Scientist: A tryptophan lies on a strand of our target, N-acetylglutamate synthase, among a cluster of other aromatic side chains. How does the starting nanobody meet it?

The target sequence is: MLQYDGKTFIPQSNSSNGEVSEGTIFQYRQDGNILTGTYQGGSIVSGVLVGTVKEDGTLHFRYHHVGKDGSMRSGSCHSTPKQLDNGKIQLLERWKWMDGDQSEGESVIVEQ

The starting nanobody is: EVQLQESGGGLVQAGGSLRLSCAASGRTISGYDMGWFRQAPGKEREFVAEIKGSDGSTYYADSVKGRFTISRDNAKNTVYLQMNSLKPEDTAVYYCAAGHNVLGIYDYWGQGTQVTVSS

Predicted complex (target, then binder):
């Protein structure tokens, strides 16, 4: 079973220079099958998430954050792990806003 | 740093067309997800369209599907929104955004361009 406790994730970049300080940084904690985390950076002042880790390492969580413009956002996310050749975890995320226009999309974050 | 500047807004009759441009500076946008959002007075900003940096896939809000087209020209570091068959409810300030769209988060935003559709 994949373990997420103490791991940091960053957006995957198409640029090979991987500008680590660009965008939002995610810090995960795990206790048993319970996932918690915080995120900040880029346009985000403060964000939190809580959810579960499934037996196959898949993550199901809800998130909430405050942006630099003062806006707030809530959503849900399904993350599917892939272990890379260097042993790091890549997460394919399918997210959906639970407020506003209820936008949804996909993204990739990678263990730092 | 990415700086975004929208242009091409204006007043147009219902049924008409406009093409918005978003010029980026500071960095190339070829690897970024690029989006268009809009905000009408008294309403929250809403998603309009996105083009992914990874494979060029496009996504649209249901309210604009079939009428609006997002495209990008990486050589000009510019993204476009072609808006056809405009309706009065399309009246809004249109914003360009760039980032990696993680959890719906875009990190760079333009100042917006006004689109007004008269009946």
């Amino acid at each position: 079973m994949l373990q997420y406790d103490g791991k940091t994730f960053i957006p995957q970049s198409n640029s090979s220079n991987g500008e680590v300080s660009e965008g939002t940084i995610f810090q995960y904690r795990q206790d048993g099958n319970i996932l918690t985390g915080t995120y900040q950076g880029g346009s985000i002042v403060s964000g939190v998430l809580v959810g579960t880790v499934k037996e196959d390492g898949t993550l199901h969580f809800r998130y909430h954050h405050v942006g630099k413009d003062g806006s707030m956002r809530s959503g849900s996310c399904h993350s599917t792990p892939k272990q890379l050749d260097n042993g790091k975890i890549q997460l394919l995320e399918r997210w959906k806003w639970m407020d506003g226009d209820q936008s949804e999309g996909e993204s990739v974050i990678v263990e730092q | 740093e990415v700086q975004l500047q929208e242009s091409g807004g204006g007043l147009v009759q219902a049924g008409g067309s406009l093409r918005l441009s978003c010029a980026a500076s500071g960095r190339t946008i070829s690897g970024y997800d690029m989006g268009w959002f809009r905000q009408a007075p008294g309403k929250e900003r809403e998603f309009v369209a996105e083009i992914k940096g990874s494979d060029g896939s496009t996504y649209y809000a249901d309210s604009v599907k079939g009428r609006f087209t997002i495209s990008r020209d990486n050589a000009k570091n510019t993204v476009y929104l072609q808006m056809n068959s405009l309706k009065p409810e399309d009246t809004a300030v249109y914003y360009c955004a760039a980032g990696h769209n993680v959890l719906g988060i875009y990190d760079y935003w333009g100042q917006g361009t006004q689109v007004t559709v008269s009946s």

Colleague: That is Trp95. The binder's Leu103, in CDR3, nestles against it and the target's Phe26, Tyr39, Phe61 and Tyr63, while the rest of the loop reaches target Pro11 and Ser43. Numbering is sequential along each chain, with no antibody scheme. Every structure and binding effect here is predicted, and none is measured.

Scientist: The first round swaps the binder's His100 to Phe and Val102 to His, both in CDR3. What happens?

Colleague: Predicted affinity is lower. His100 originally rests against target Pro11 and Ser13, and Val102 against Pro11, Phe26, Ser107 and Ile109. A larger, polar histidine may fit that mostly nonpolar spot badly, but the variant cannot be placed reliably. The start remains the working design.

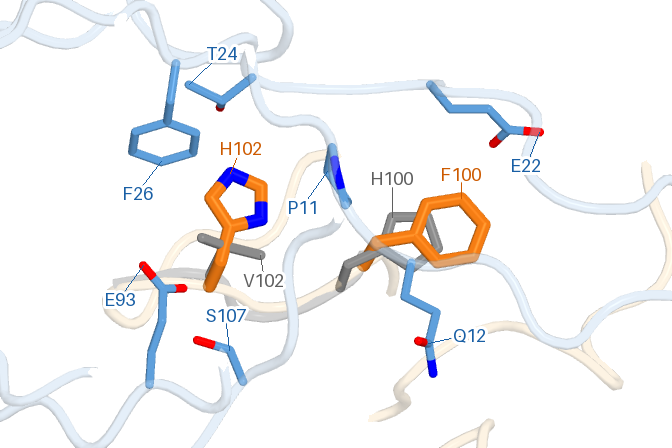
His100 to Phe and Val102 to His, with old side chains gray, new ones orange, and target residues including Pro11 and Phe26 blue. In every panel, a dashed line is a polar contact in that particular model; some don't hold up in repeat predictions, and the text doesn't count them.

Scientist: What about Leu103 to Tyr with Ile105 to Arg, in the same loop?

Colleague: The pair underperforms in silico. Leu103 gives up its aromatic pocket to a bulkier ring, and a charge replaces the isoleucine that lies against target Ile44 and His65. Either could disturb the fit, though the new contacts are uncertain.

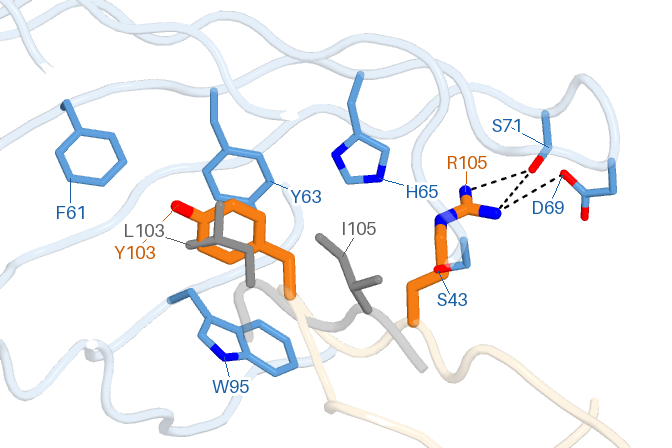
Leu103 to Tyr and Ile105 to Arg, with target Phe61, Tyr63, His65 and Trp95.

Scientist: And Leu103 to Ile with Tyr106 to Phe, also in CDR3?

Colleague: That scores far below the working design, with no dependable binding geometry. Tyr106 hydrogen-bonds to target Ser43 through its backbone, which phenylalanine could also do. Isoleucine branches closer to the backbone than leucine and may enter the pocket poorly, but neither swap is tested alone.

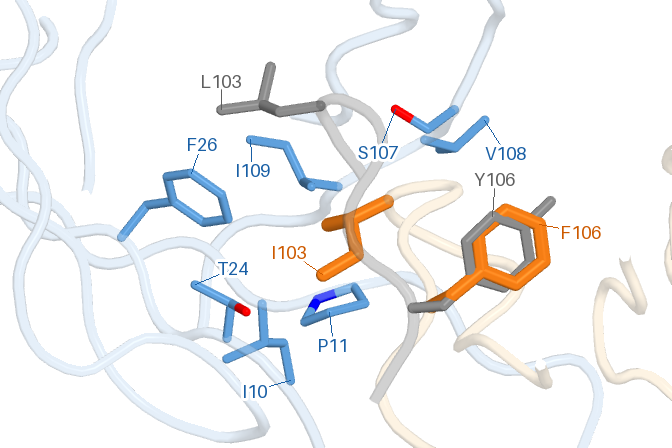
Leu103 to Ile and Tyr106 to Phe, laid onto the earlier pose, with target Pro11, Phe26 and Ile109.

Scientist: How does Gly31 to Ala in CDR1 fare alongside Ile105 to Leu?

Colleague: It is expected to reduce affinity sharply. Gly31 has no lasting target contact, though a methyl group there could restrict the loop. Leucine reshapes the side chain facing target Ile44 and His65. Without a trustworthy pose, the contacts don't explain so large a loss.

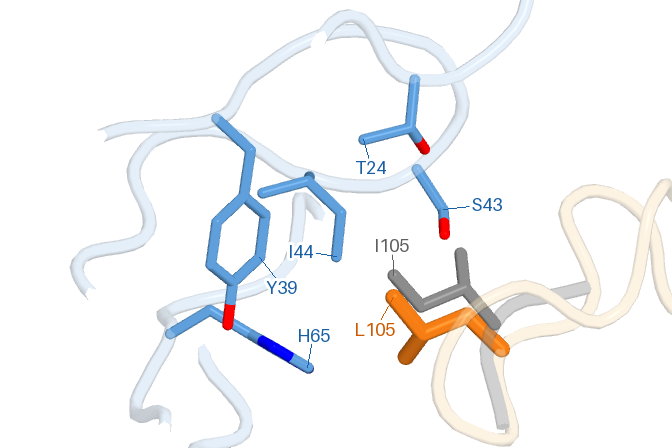
Ile105 to Leu, with target Tyr39, Ile44 and His65.

Scientist: Next is Tyr32 to Phe in CDR1, with Leu103 to Val.

Colleague: Predicted affinity is much lower. Tyr32 touches and hydrogen-bonds to target Glu22, and phenylalanine lacks its hydroxyl. Valine is shorter than leucine and may leave the aromatic pocket underfilled. Both are inferences, since the variant's placement is unresolved.

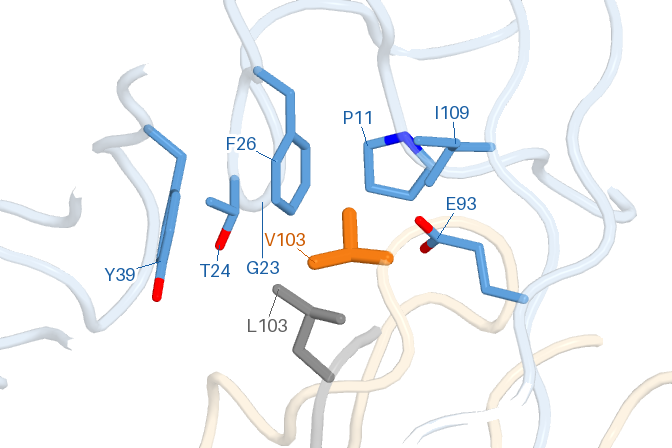
Leu103 to Val, superimposed on the earlier pose, with target Phe26, Tyr39 and Glu93.

Scientist: What comes of Tyr59 to Arg in CDR2, with Leu103 to Arg?

Colleague: Predicted affinity is much higher, and both swaps enter the working design. Like leucine, Arg103 lies against target Phe26, Phe61, Tyr63 and Trp95, but it adds a salt bridge to Glu93 and a hydrogen bond to Tyr28. Its backbone bonds to target Trp97 and Ser107. The pocket seems to suit a long hydrocarbon stem with a positive tip. Meanwhile, Arg59 hydrogen-bonds to the backbone of target Glu104, where tyrosine had no stable contact. The credit belongs to the pair.

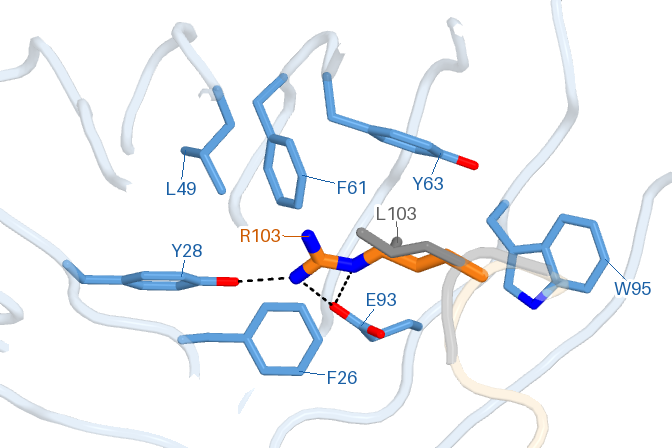
Leu103 to Arg, with target Phe26, Tyr28, Phe61, Tyr63, Glu93 and Trp95.

Scientist: Now take Asn101 to Gly and Val102 to Ala, in CDR3.

Colleague: This outperforms the working design in silico, and both are carried forward. Asn101 by now only grazes the target, as does glycine. Ala102 keeps target Pro11 and Phe26 but lets go of Ser107 and Ile109. Elsewhere, binder Phe47 gains contact with target Ser103, and Arg59 with target Gly105. His100 trades its earlier contacts with target Ser13 for a backbone hydrogen bond, and Arg103 loses its bond to target Trp97. Smaller residues may let the loop settle more comfortably.

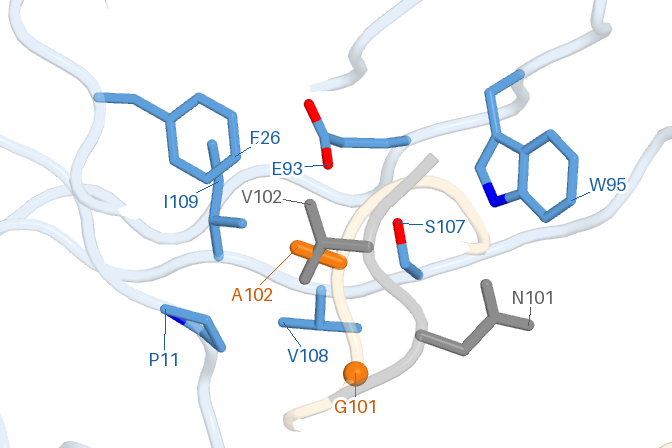
Asn101 to Gly and Val102 to Ala, with target Pro11, Phe26, Trp95 and Ser107.

Scientist: What does Arg27 to Asn in CDR1 do, together with Arg103 to Lys?

Colleague: It is predicted to be very harmful. In the working design, Arg27 forms salt bridges with target Glu19 and Glu22, and asparagine loses them. Lys103 still reaches target Glu93 and Tyr28 but no longer lies against Trp95. Binder Glu46, Phe47 and Arg59 lose contacts too. Lost charge pairing and the absence of arginine's flat tip could both matter.

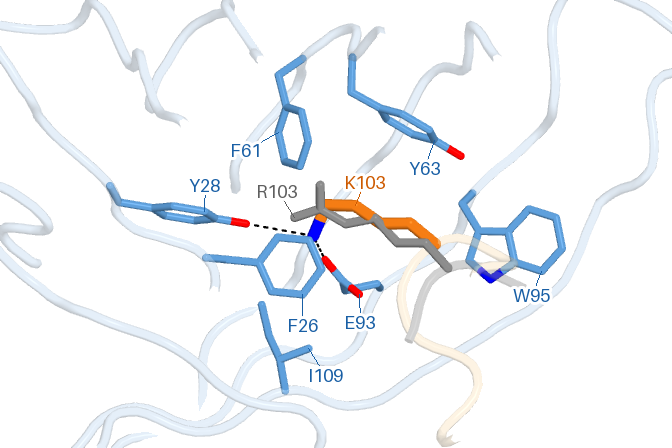
Arg103 to Lys, with target Tyr28, Glu93 and Trp95.

Scientist: And Arg59 to Tyr with His100 to Tyr?

Colleague: The variant scores far below the working design. Tyr59 gives up arginine's contacts with target Trp95, Glu104 and Gly105. Tyr100 keeps much of histidine's footprint, hydrogen-bonding to target Glu22 in place of Asn14. Binder Ile105 and Asp107 also slip away from target Trp97 and Gly42, respectively. Position 59 looks the likelier cause, though it isn't isolated.

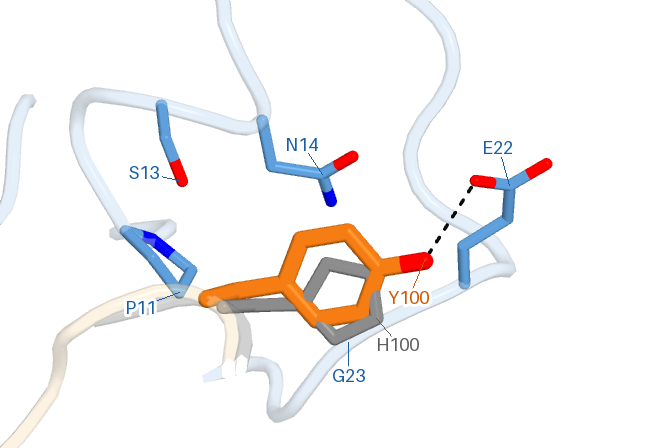
His100 to Tyr, with target Pro11, Ser13, Asn14 and Glu22.

Scientist: How about Tyr32 to Leu and Ile105 to Arg?

Colleague: They are expected to reduce affinity greatly, and no reliable complex emerges. Tyr32 now only brushes target Glu22, whereas Ile105 sits against target Ile44 and Trp97. That nonpolar patch may be a poor home for a charge.

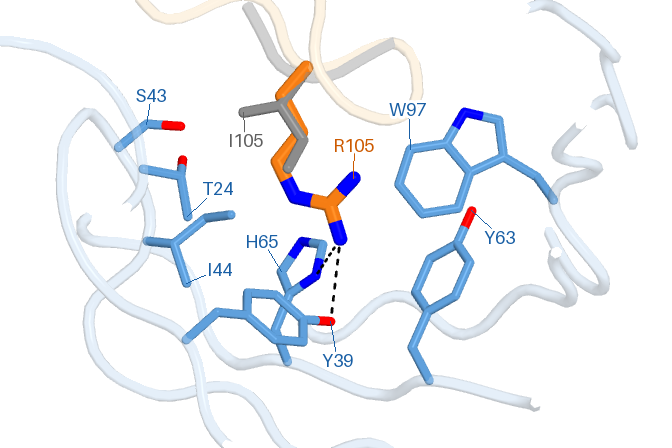
Ile105 to Arg, with target Ile44, His65 and Trp97.

Scientist: The next round pairs Gly104 to Glu with Tyr108 to Lys, both in CDR3.

Colleague: It underperforms badly in silico. Gly104 passes lightly over target Trp95 and Trp97, where a charged side chain may find little room. Replacing Tyr108 removes the residue that hydrogen-bonds to target Glu22. Where the new side chains would lie is unclear.

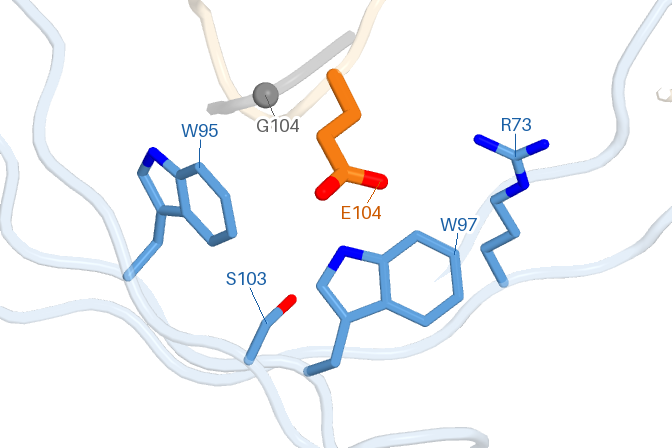
Gly104 to Glu, with target Arg73, Trp95 and Trp97.

Scientist: What follows from Arg27 to Asp and Tyr32 to Asn, within CDR1?

Colleague: Predicted affinity is lower. The salt bridges to target Glu19 and Glu22 give way to a negative charge close to Glu19, which probably repels it. Asn32 also loses tyrosine's faint contact with target Glu22.

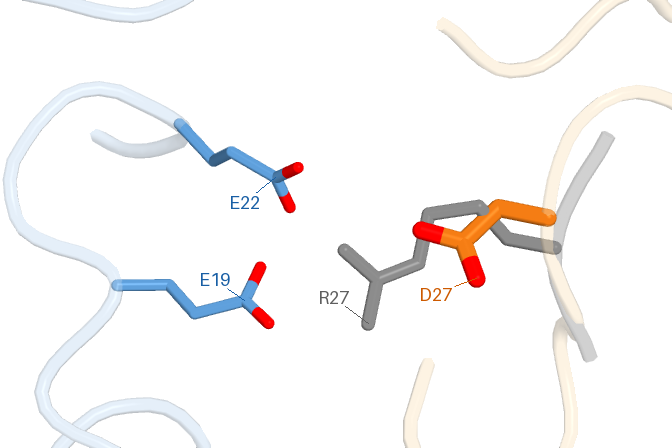
Arg27 to Asp, with target Glu19 and Glu22.

Scientist: And Arg59 to His with Ala102 to Ser?

Colleague: That is predicted to be strongly harmful. His59 only skims target Glu104, perhaps lacking arginine's reach. Ser102 keeps target Phe26 and gains a hydrogen bond to Glu93, but leaves Pro11. Binder Arg103 regains its backbone bond to target Trp97, while Ile105 loses contact with that residue. New hydrogen bonds evidently need not offset the losses around them.

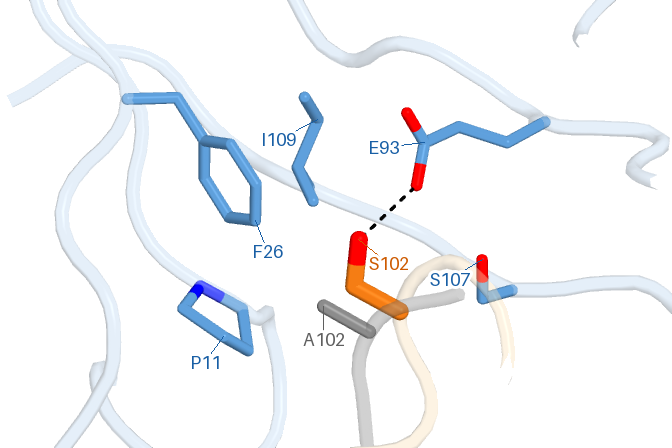
Ala102 to Ser, with target Pro11, Phe26 and Glu93.

Scientist: Suppose Arg59 to His comes with Arg103 to Lys.

Colleague: Predicted affinity is far lower. His59 again makes only a glancing contact with target Glu104, and Lys103 again keeps the Glu93 salt bridge while losing Trp95. Binder Ile105 shifts from target Trp97 to Thr24 and His65, binder Phe37 meets Trp97, and His100 parts from target Glu22. Keeping the pocket's charge pair does not seem enough to preserve the wider fit.

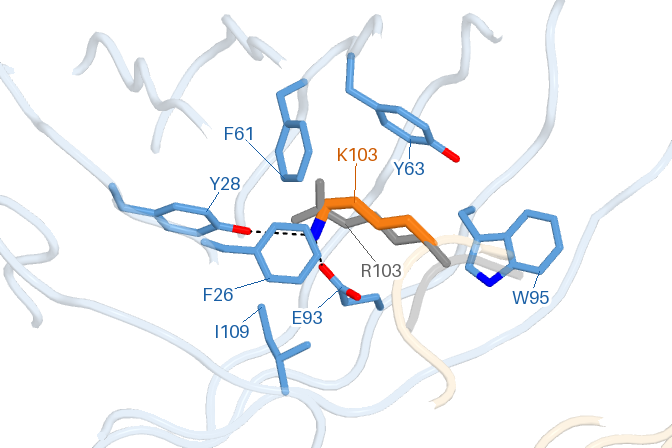
Arg103 to Lys, with target Phe26, Tyr63, Glu93 and Trp95.

Scientist: What about Arg59 to Tyr with Tyr108 to Leu?

Colleague: It scores far below the working design and has no convincing docked position. The swaps remove both the arginine that bonds to the backbone of target Glu104 and the tyrosine that bonds to target Glu22, plausibly loosening separate parts of the interface at once.

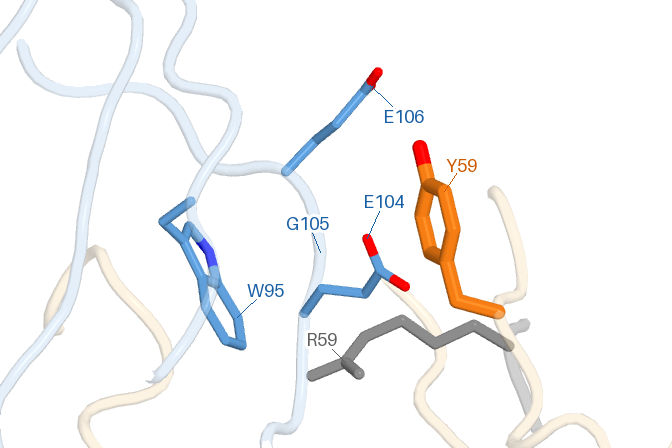
Arg59 to Tyr, with target Trp95, Glu104 and Gly105.

Scientist: How do Gly104 to Val and Tyr106 to Lys fare?

Colleague: They underperform by a wide margin in silico. A branched valine may crowd target Trp95 and Trp97, or prevent a bend that glycine allows. Tyr106 holds target Ser43 through its backbone, so that contact says little about lysine. The variant's geometry is too uncertain to say more.

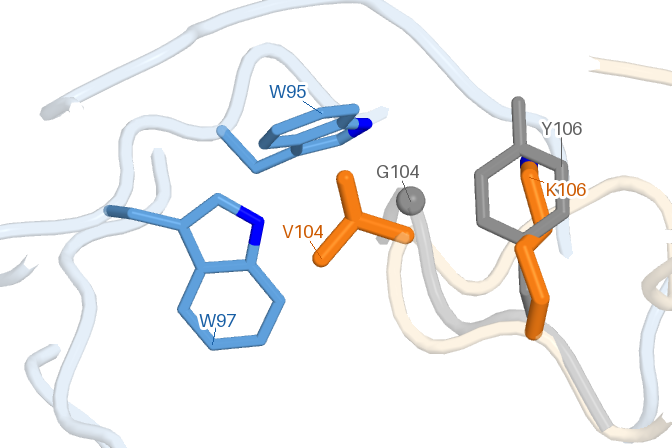
Gly104 to Val and Tyr106 to Lys, overlaid on the earlier pose, with target Trp95 and Trp97.

Scientist: And Arg27 to Lys with Arg103 to Trp?

Colleague: The pair is expected to reduce affinity. Lys27 preserves the salt bridges to target Glu19 and Glu22. Trp103 fills the aromatic pocket, adds contact with target Tyr39 and hydrogen-bonds to Glu93, but lacks the salt bridge and the bond to Tyr28. That suggests bulk cannot fully replace arginine's charged tip.

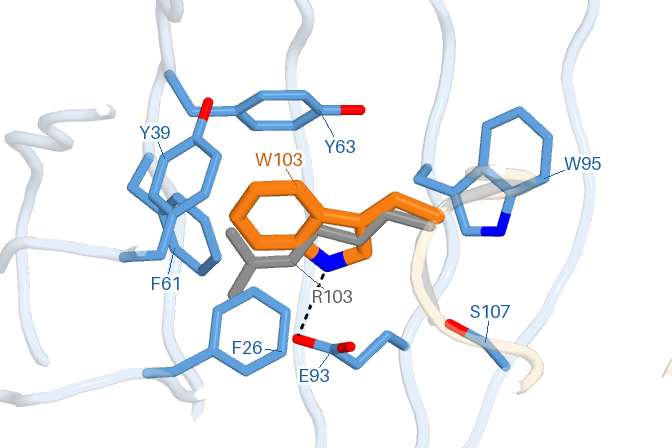
Arg103 to Trp, with target Phe26, Tyr39, Glu93 and Trp95.

Scientist: What happens with Gly101 to Asn and Arg103 to Pro?

Colleague: Predicted affinity is much lower, and the binding mode is unsettled. Gly101 has only light contact with target Pro11, Ser107 and Val108, and earlier working designs accommodate asparagine there. Proline is the likelier problem, since it has neither the charge to pair with target Glu93 nor a backbone hydrogen to donate.

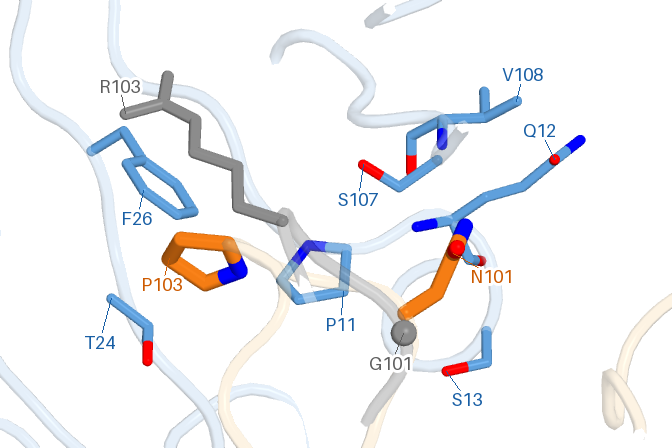
Gly101 to Asn and Arg103 to Pro, laid onto the earlier pose, with target Pro11, Phe26 and Ser107.

Scientist: Which design comes out best overall?

Colleague: The one carrying Tyr59 to Arg, Asn101 to Gly, Val102 to Ala and Leu103 to Arg. Its predicted affinity is far higher than the start's, and its interface is modelled with confidence.

Its sequence is: EVQLQESGGGLVQAGGSLRLSCAASGRTISGYDMGWFRQAPGKEREFVAEIKGSDGSTRYADSVKGRFTISRDNAKNTVYLQMNSLKPEDTAVYYCAAGHGARGIYDYWGQGTQVTVSS

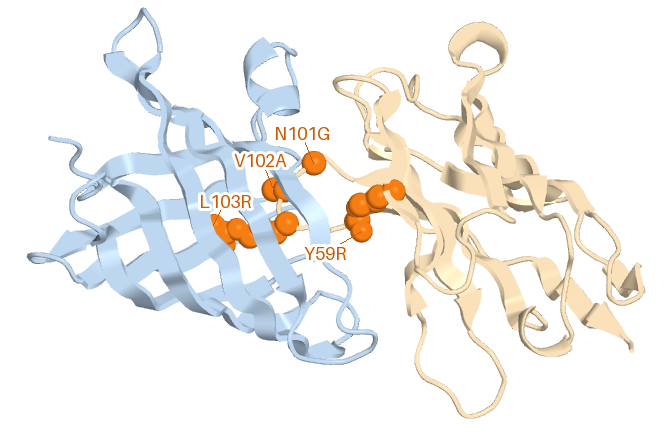
The whole final complex, with the target pale blue, the binder pale orange and side chains that differ from the start as orange spheres.

Scientist: So what does this target want from a binder?

Colleague: The predictions favor arginine at binder position 103, lying among the target's aromatic rings and reaching Glu93 and Tyr28. They favor another at 59, against target Trp95 and the backbone of Glu104, and a positive charge at 27, facing target Glu19 and Glu22.

Around Arg103 they favor small residues: Gly101, Ala102 and Gly104. Nonpolar Ile105 covers target Ile44 and Trp97. Hydrogen bonds secure the edges, from His100 to target Ser13 and Asn14, from Tyr106 and Asp107 to target Ser43, and from Tyr108 to target Glu22. Binder Glu46, Phe47 and Lys52 add support along the target's stretch from Asp101 to Glu106.

Because the swaps come in pairs, these preferences for single positions are inferences. With that caution, the predictions argue against replacing Arg59 or Arg103, even with lysine at 103. They also disfavor larger or polar residues at 102, bulk at 104, a charge at 105 and an acid at 27.